The target is a DUF2283 domain-containing protein from Candidatus Collierbacteria.

Target sequence: MVYKPLIIQYSNGKELIIKPDTVSGEILYSPENDHELHYARITTGSNGEVSVDTLCGLDVGDFTQGLFFETIEDGINRLLSRCSYCFMD

Starting minibinder: SKEILKTLKAHRNLSTKRRQEASKLVYKEIKRERKRAGIPISKAQLISMVLDMNYLAKHGKSYSSKEIAKFSPSDLEAIRVLAKVLVRLAQ

Folding the sequences together gives this model.
Amino acid sequence: MVYKPLIIQYSNGKELIIKPDTVSGEILYSPENDHELHYARITTGSNGEVSVDTLCGLDVGDFTQGLFFETIEDGINRLLSRCSYCFMD
Amino acid sequence: SKEILKTLKAHRNLSTKRRQEASKLVYKEIKRERKRAGIPISKAQLISMVLDMNYLAKHGKSYSSKEIAKFSPSDLEAIRVLAKVLVRLAQ
Repeated sequence: MVYKPLIIQYSNGKELIIKPDTVSGEILYSPENDHELHYARITTGSNGEVSVDTLCGLDVGDFTQGLFFETIEDGINRLLSRCSYCFMD
Repeated sequence: SKEILKTLKAHRNLSTKRRQEASKLVYKEIKRERKRAGIPISKAQLISMVLDMNYLAKHGKSYSSKEIAKFSPSDLEAIRVLAKVLVRLAQ
């Protein structure tokens, strides 16, 4: 059975298409009501499952309720702060 | 393998703040150990290892022995370091 690609829309309206059974590059994400910008990654399984994981190990829950960002500036413009556990250096 | 699952489950069951602290400490400890061993590692590689660790911990209840046998050396390194960090946090 062939699973559909995952379509992620950035806050700026651009789309990121993630094929099944793949791992995205690093992506910027803010979960619903979190108010911080995190480094994240999207993993799509061969069985169609989708996981969004942050560098800091948040429990993301329903990732469709959060926002994805193409750039850090886009997140700052939405009044998000950088998570100190994701942004080290 | 029992120890691997125990470690992943413990990390998954931490409070959000303590899991963030543990993830940060794992990142720093891998970097420190690699530097001491003279084994270069990039920031992107460190980030990938910790992201992999957090992915595995989220699903730690589900892994069979067969699936654990397929964990990469870098996954096993991150999990070993995680176990060390969790002991420190419990003190």

All structures and outcomes here come from computation, not from experiment.

Problem: Step 1 makes R19K and K24M in helix 2 and A44V and K58V in helix 3. Arg19 hydrogen-bonds to target Gly57's backbone, Lys24 lies against target Tyr85 and Met88, Ala44 grazes target Glu26, and Lys58 bonds to target Ser51 and Asp53. What happens?

Solution: Predicted binding is greatly reduced, and no reliable complex emerges. Valine cannot make Lys58's polar bonds, one possible cause among these mutations.

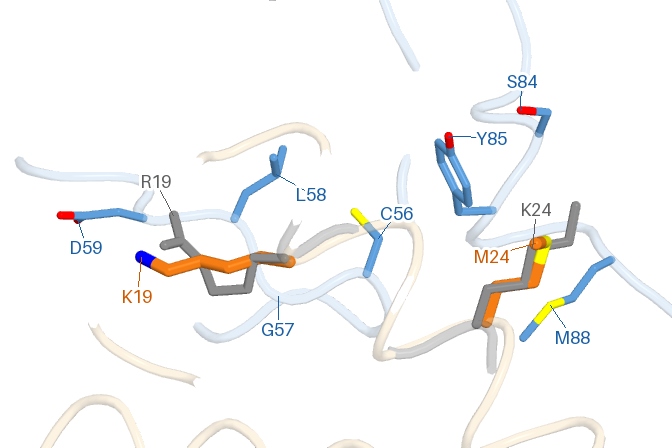
K24M and R19K on the earlier side of the interface near target Gly57, Tyr85 and Met88, with old side chains gray, new ones orange and target residues blue. The close-ups each come from a single predicted structure, whose polar contacts are dashed; only those that persist from model to model count as bonds in the text.

Problem: Step 2 combines I39M, in a loop without steady target contact, with L51F in helix 3. Leu51 rests on target Ala40, Arg41, Thr54 and Leu55. How does the pair fare?

Solution: Predicted binding is improved, and this becomes the template. Phe51 keeps those partners and reaches target Tyr39, while Met39 makes no lasting contact. The ring may cover more of this surface, but neither mutation is tested alone.

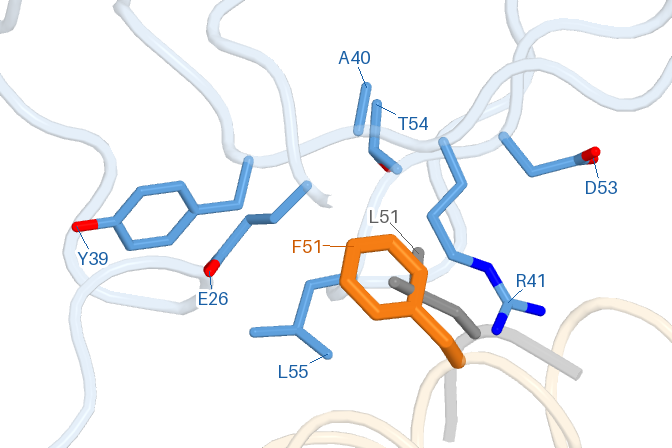
L51F beside target Tyr39, Ala40, Arg41, Thr54 and Leu55.

Problem: Step 3 makes I47R and D52S in helix 3, where Ile47 touches target Leu55 and Asp52 forms a salt bridge with target Arg41. What follows?

Solution: Predicted binding is essentially unchanged, so the template stays. Arg47 keeps Leu55, reaches target Tyr39 and pairs with target Glu26, while Ser52 only brushes Arg41. One salt bridge may simply replace another.

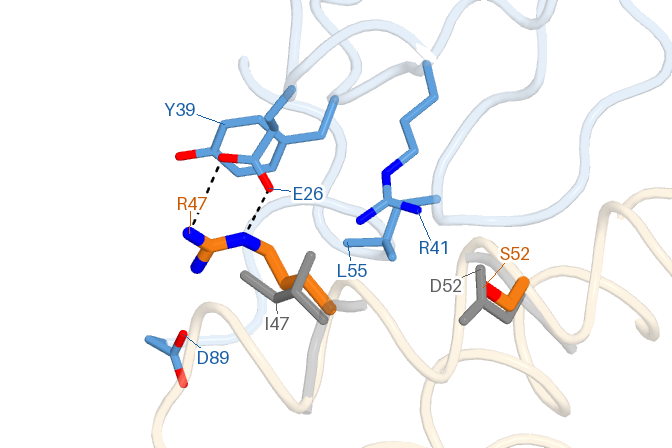
I47R and D52S with target Glu26, Tyr39, Arg41 and Leu55.

Problem: Step 4 repeats I47R and D52S, which face target Leu55 and Arg41, and adds F51L and G60W in the same helix. Phe51 covers target Tyr39 to Arg41, Thr54 and Leu55; Gly60 has no steady partner. What is the result?

Solution: The calculation favors this set, which joins I39M in the new template. Arg47 again meets Glu26, Tyr39 and Leu55, Ser52 now hydrogen-bonds to Arg41, and Leu51 gives up Tyr39. Trp60 makes no stable target contact. Only F51L and G60W distinguish this from step 3, so perhaps leucine fits better beside Arg47, or tryptophan acts indirectly.

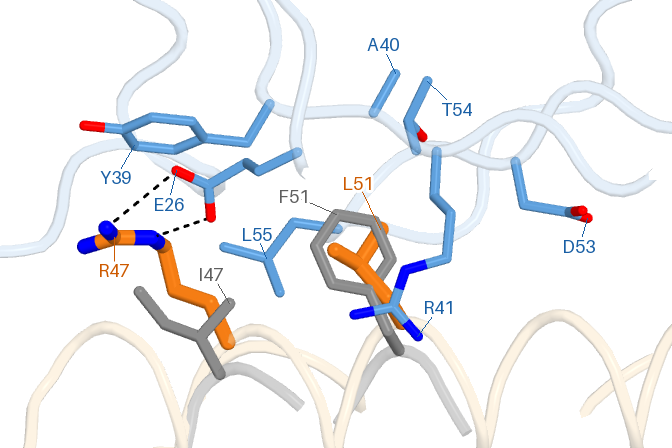
F51L and I47R near target Glu26, Tyr39, Arg41 and Leu55.

Problem: Step 5 changes helix 2 with R19M, Q20L, E21D and K24Q. Arg19 bonds to target Gly57 and Asp59, Gln20 touches target Cys56, Leu58 and Tyr85, and Glu21 and Lys24 also meet Tyr85, with Lys24 reaching target Met88. How does the binder respond?

Solution: Predicted binding is sharply reduced, and the binder shifts. Met19 and Asp21 lose steady contact, Leu20 just grazes Gly57, and Gln24 hydrogen-bonds to Tyr85. Binder Lys70 finds target Asp21, Val23 and Thr44, apparently too little to replace helix 2's hold.

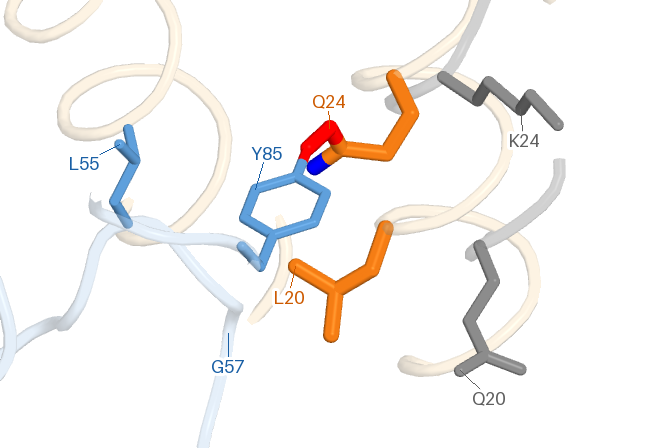
Q20L and K24Q near target Leu55, Gly57 and Tyr85, with the old binder laid onto the new pose.

Problem: Step 6 pairs E21D in helix 2 with Y55L in helix 3. Glu21 leans on target Tyr85, and Tyr55 lies across target Thr43, Ser51 and Asp53. What does the calculation say?

Solution: It strongly disfavors the pair. Asp21 hydrogen-bonds to Tyr85, but Leu55 only skims target Val23, Thr43 and Asp53, and binder Asn54 loses its bond to target Thr54. Leucine may be too small to cover these strands, though E21D could share the cost.

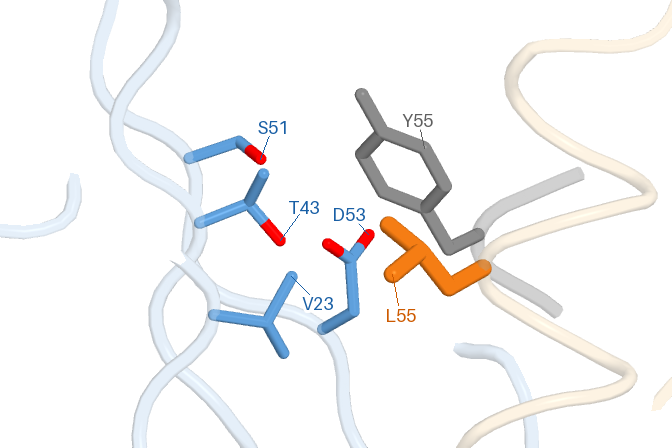
Y55L facing target Val23, Thr43, Ser51 and Asp53.

Problem: Step 7 makes K24N in helix 2 and S52D, N54S and H59L in helix 3. Lys24 touches target Tyr85 and Met88, Ser52 bonds to target Arg41, Asn54 bonds to the backbone of target Thr54 and Leu55, and His59 grazes target Ser51. What comes of it?

Solution: No trustworthy complex is found, and predicted binding is much reduced. Earlier templates accommodate Asp52, so the shortened side chains at 24 and 54 are likelier causes.

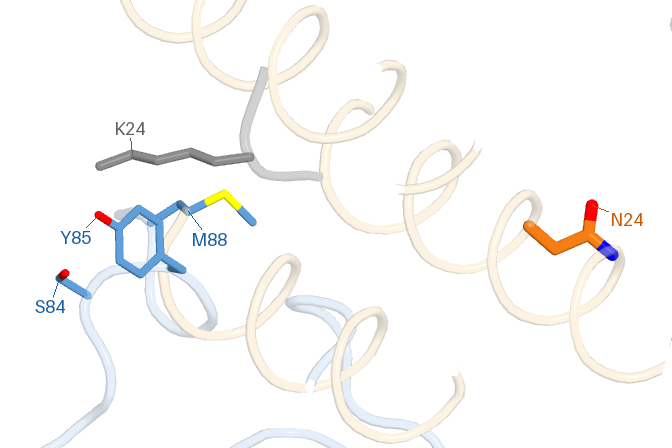
K24N near target Ser84, Tyr85 and Met88, with the variant laid onto the template's pose.

Problem: Step 8 introduces R19S, S23Q and Y27D in helix 2 and K43D in helix 3. The old residues meet, respectively, target Gly57 and Asp59, Cys56, Met88, and Asp89. What is the effect?

Solution: The set is heavily disfavored by the calculation, which cannot place the binder with confidence. Salt bridges from Arg19 and Lys43 are removed, and the new aspartates may be repelled by the target's acidic C-terminus.

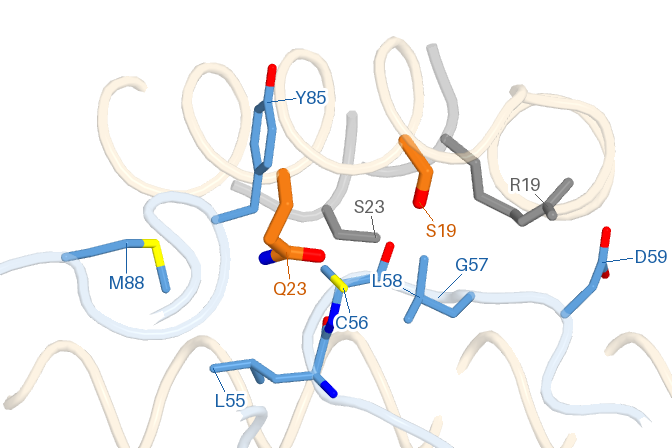
R19S and S23Q near target Cys56, Gly57 and Asp59, with the variant laid onto the template's pose.

Problem: Step 9 tries Q20M in helix 2 and R47W in helix 3. Gln20 touches target Cys56, Leu58 and Tyr85; Arg47 lies on target Tyr39 and Leu55 and pairs with target Glu26. How do they fare?

Solution: Predicted binding is greatly reduced. Met20 loses Leu58, and Trp47 keeps its neighbors without the salt bridge. Earlier templates manage with uncharged Ile47, so tryptophan's bulk or the loss of glutamine may matter too.

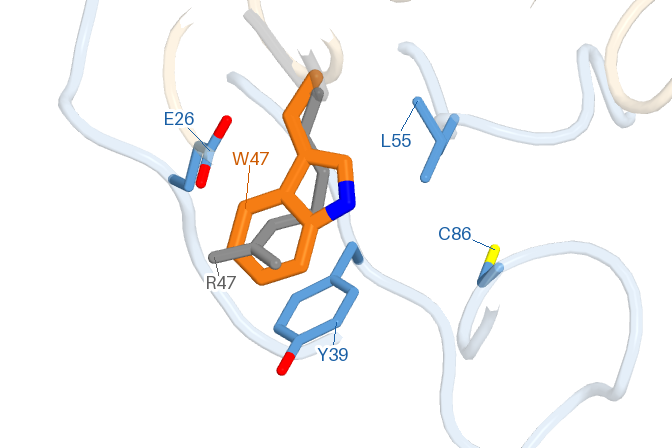
R47W among target Glu26, Tyr39 and Leu55.

Problem: Step 10 makes L56M in helix 3 and D75S in helix 5, where neither old residue has a steady target contact. What happens?

Solution: Predicted binding is about the same, and the template is retained. The new residues also stay clear of the target, which probably explains the indifference.

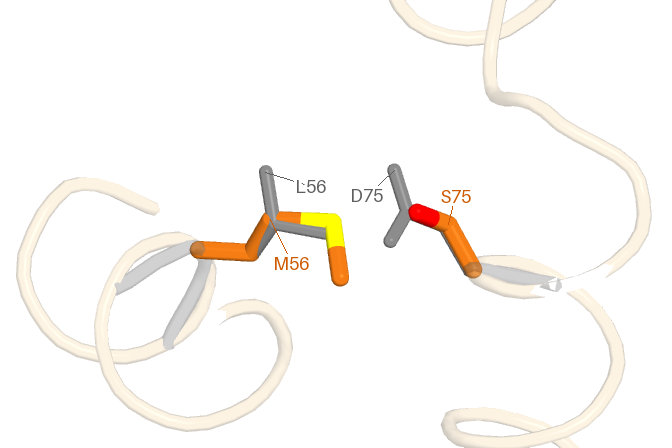
L56M and D75S, with no target residue close enough to draw.

Problem: Step 11 makes K24F in helix 2 and K43Y, S48Y and L51Y in helix 3. Lys24 touches target Tyr85 and Met88, Lys43 pairs with target Asp89, Ser48 bonds to target Arg41, and Leu51 sits on target Ala40, Arg41, Thr54 and Leu55. What results?

Solution: The calculation disfavors these rings. Phe24 keeps its partners, and Tyr51 adds hydrogen bonds to target Glu26 and Ala40's backbone. However, Tyr43 loses Asp89, and neither Tyr48 nor binder Ser52 hydrogen-bonds to Arg41. Those polar losses may outweigh the gains.

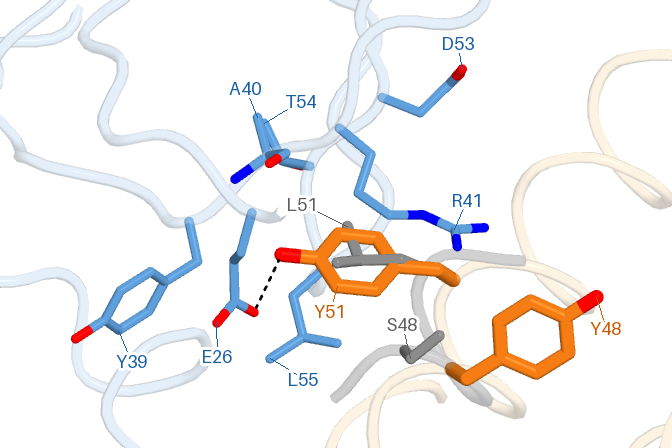
L51Y and S48Y near target Glu26, Ala40 and Arg41.

Problem: Step 12 combines Y27H in helix 2 with S48I, V50A and L51M in helix 3. Tyr27 touches target Met88, Ser48 bonds to target Arg41, and Val50 and Leu51 share target Leu55. What is the outcome?

Solution: Predicted binding is reduced. His27 keeps Met88, and Met51 extends to target Glu26 and Tyr39, but Ala50 hardly reaches Leu55. Ile48 touches Arg41 and bonds to it through the backbone, while binder Ser52 lets go. Thinner packing and the lost serine bonds are plausible causes.

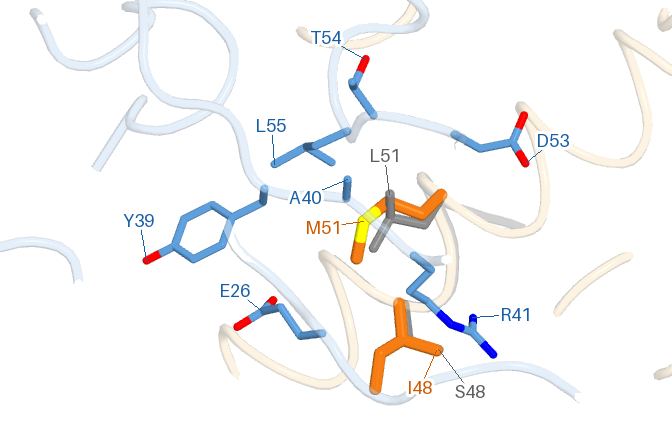
L51M and S48I near target Glu26, Tyr39, Arg41 and Leu55.

Problem: Step 13 makes Y27D in helix 2 and K58S in helix 3. Tyr27 rests on target Met88, while Lys58 bonds to target Ser51, Val52's backbone and Asp53. What follows?

Solution: Predicted binding is steeply reduced, leaving no dependable pose. Aspartate is a poor partner for methionine, and serine lacks lysine's reach and charge; either could be responsible.

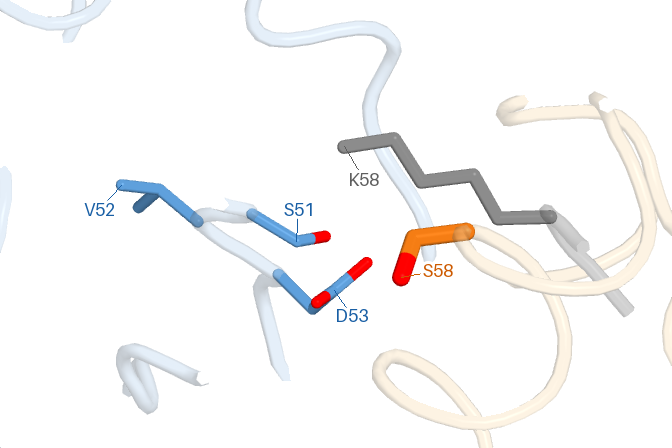
K58S near target Ser51, Val52 and Asp53, with the variant laid onto the template's pose.

Problem: Step 14 brings E21Y to helix 2 and R47V, L51P and S52W to helix 3. The old residues meet, respectively, target Tyr85, the patch around Glu26, the surface around Ala40 and Leu55, and Arg41. How does this fare?

Solution: It is strongly disfavored by the calculation, with no convincing complex. Proline may distort helix 3, and the polar bonds to Glu26 and Arg41 from these positions are sacrificed too.

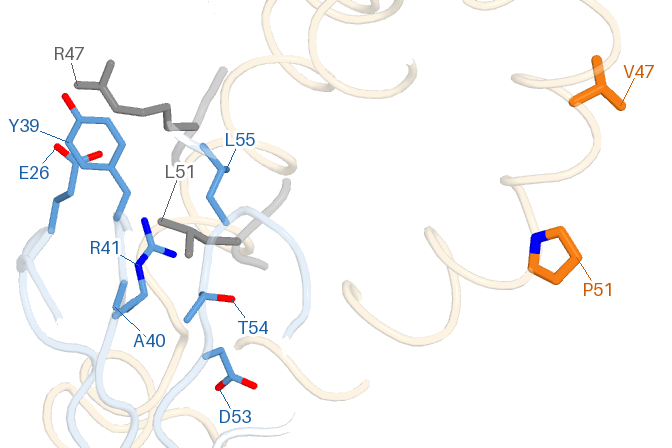
L51P and R47V near target Glu26, Ala40 and Leu55, with the variant laid onto the template's pose.

Problem: Step 15 makes Q20L, E21M and S23K in helix 2 and K58Y in helix 3. Gln20 and Ser23 touch target Cys56, Gln20 and Glu21 touch target Tyr85, and Lys58 bonds to target Ser51 through Asp53. What happens?

Solution: Predicted binding is greatly reduced, and the binder's placement is uncertain. Lys23 may crowd the Cys56 loop, and Tyr58 cannot form the salt bridge with Asp53.

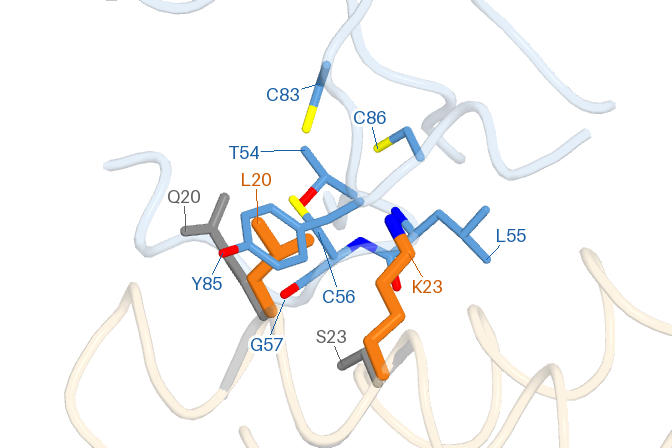
Q20L and S23K near target Cys56, Gly57 and Tyr85, with the variant laid onto the template's pose.

Problem: Step 16 pairs S23N in helix 2 with K43N in helix 3. Ser23 touches target Cys56, and Lys43 forms a salt bridge with target Asp89. What is the effect?

Solution: Predicted binding is roughly unchanged, and the template stands. Asn23 keeps Cys56 and bonds to target Leu55's backbone, while Asn43 hydrogen-bonds to Asp89. Binder Asn54 trades its backbone bonds for one to target Asp53. These polar exchanges seem to balance.

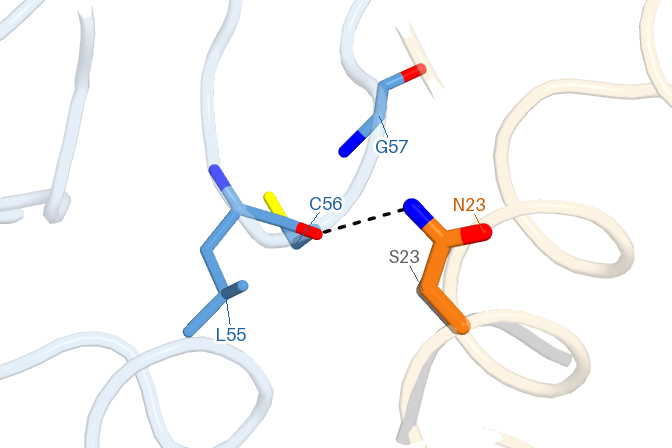
S23N beside target Leu55, Cys56 and Gly57.

Problem: Step 17 makes R47M and V50Y in helix 3. Both old residues touch target Leu55, and Arg47 also meets target Tyr39 and pairs with target Glu26. What is the result?

Solution: The calculation strongly disfavors the pair. Met47 keeps its neighbors but not the salt bridge, and Tyr50 still touches Leu55. Binder Gln20 and Asn54 lose target Leu58 and Gly57, respectively, suggesting that the larger ring may push the binder off this loop.

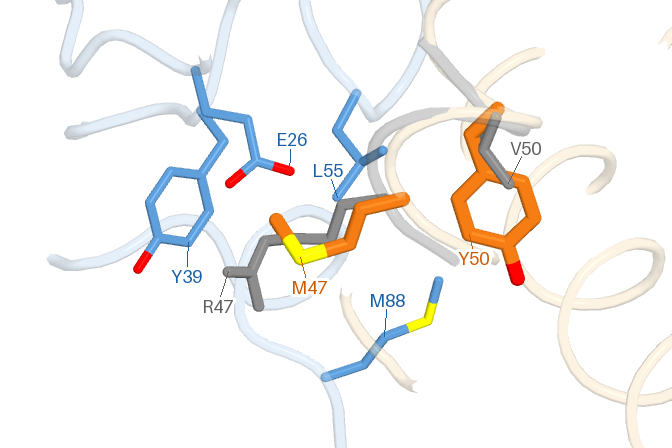
R47M and V50Y near target Glu26, Tyr39, Leu55 and Met88.

The best design is the step 4 template, carrying I39M, I47R, D52S and G60W. Its modelled interface is confident, and its predicted binding is greatly improved over the start.

Final sequence: SKEILKTLKAHRNLSTKRRQEASKLVYKEIKRERKRAGMPISKAQLRSMVLSMNYLAKHWKSYSSKEIAKFSPSDLEAIRVLAKVLVRLAQ

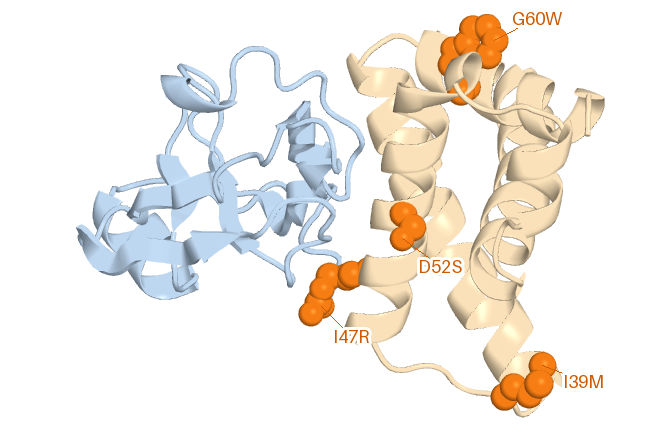
The final complex, with the target pale blue, the binder pale orange and side chains that differ from the start as orange spheres.

The predictions favor a binder that holds the target's Leu55 to Asp59 loop with helices 2 and 3, although the grouped mutations leave individual contributions uncertain. Basic side chains meet the target's acids: Arg12 and Arg19 at Asp59, Arg47 at Glu26, Lys58 at Asp53, and Lys43 at Asp89, where asparagine also appears tolerated. Moderately sized hydrophobic residues, Val50 and Leu51, cover target Leu55, and Tyr55's ring spans the neighboring strands.

Small polar Ser48 and Ser52 suit target Arg41, and Asn54 bonds to the target backbone. On helix 2, Gln20 and a compact polar residue at 23 meet target Cys56, while Glu21, Lys24 and Tyr27 cover target Tyr85 and Met88. The calculation disfavors sets that replace Arg19, Gln20 or Lys58, shrink Tyr55, put aspartate at 27 or 43, insert proline at 51, or add large rings at 47, 48 or 50.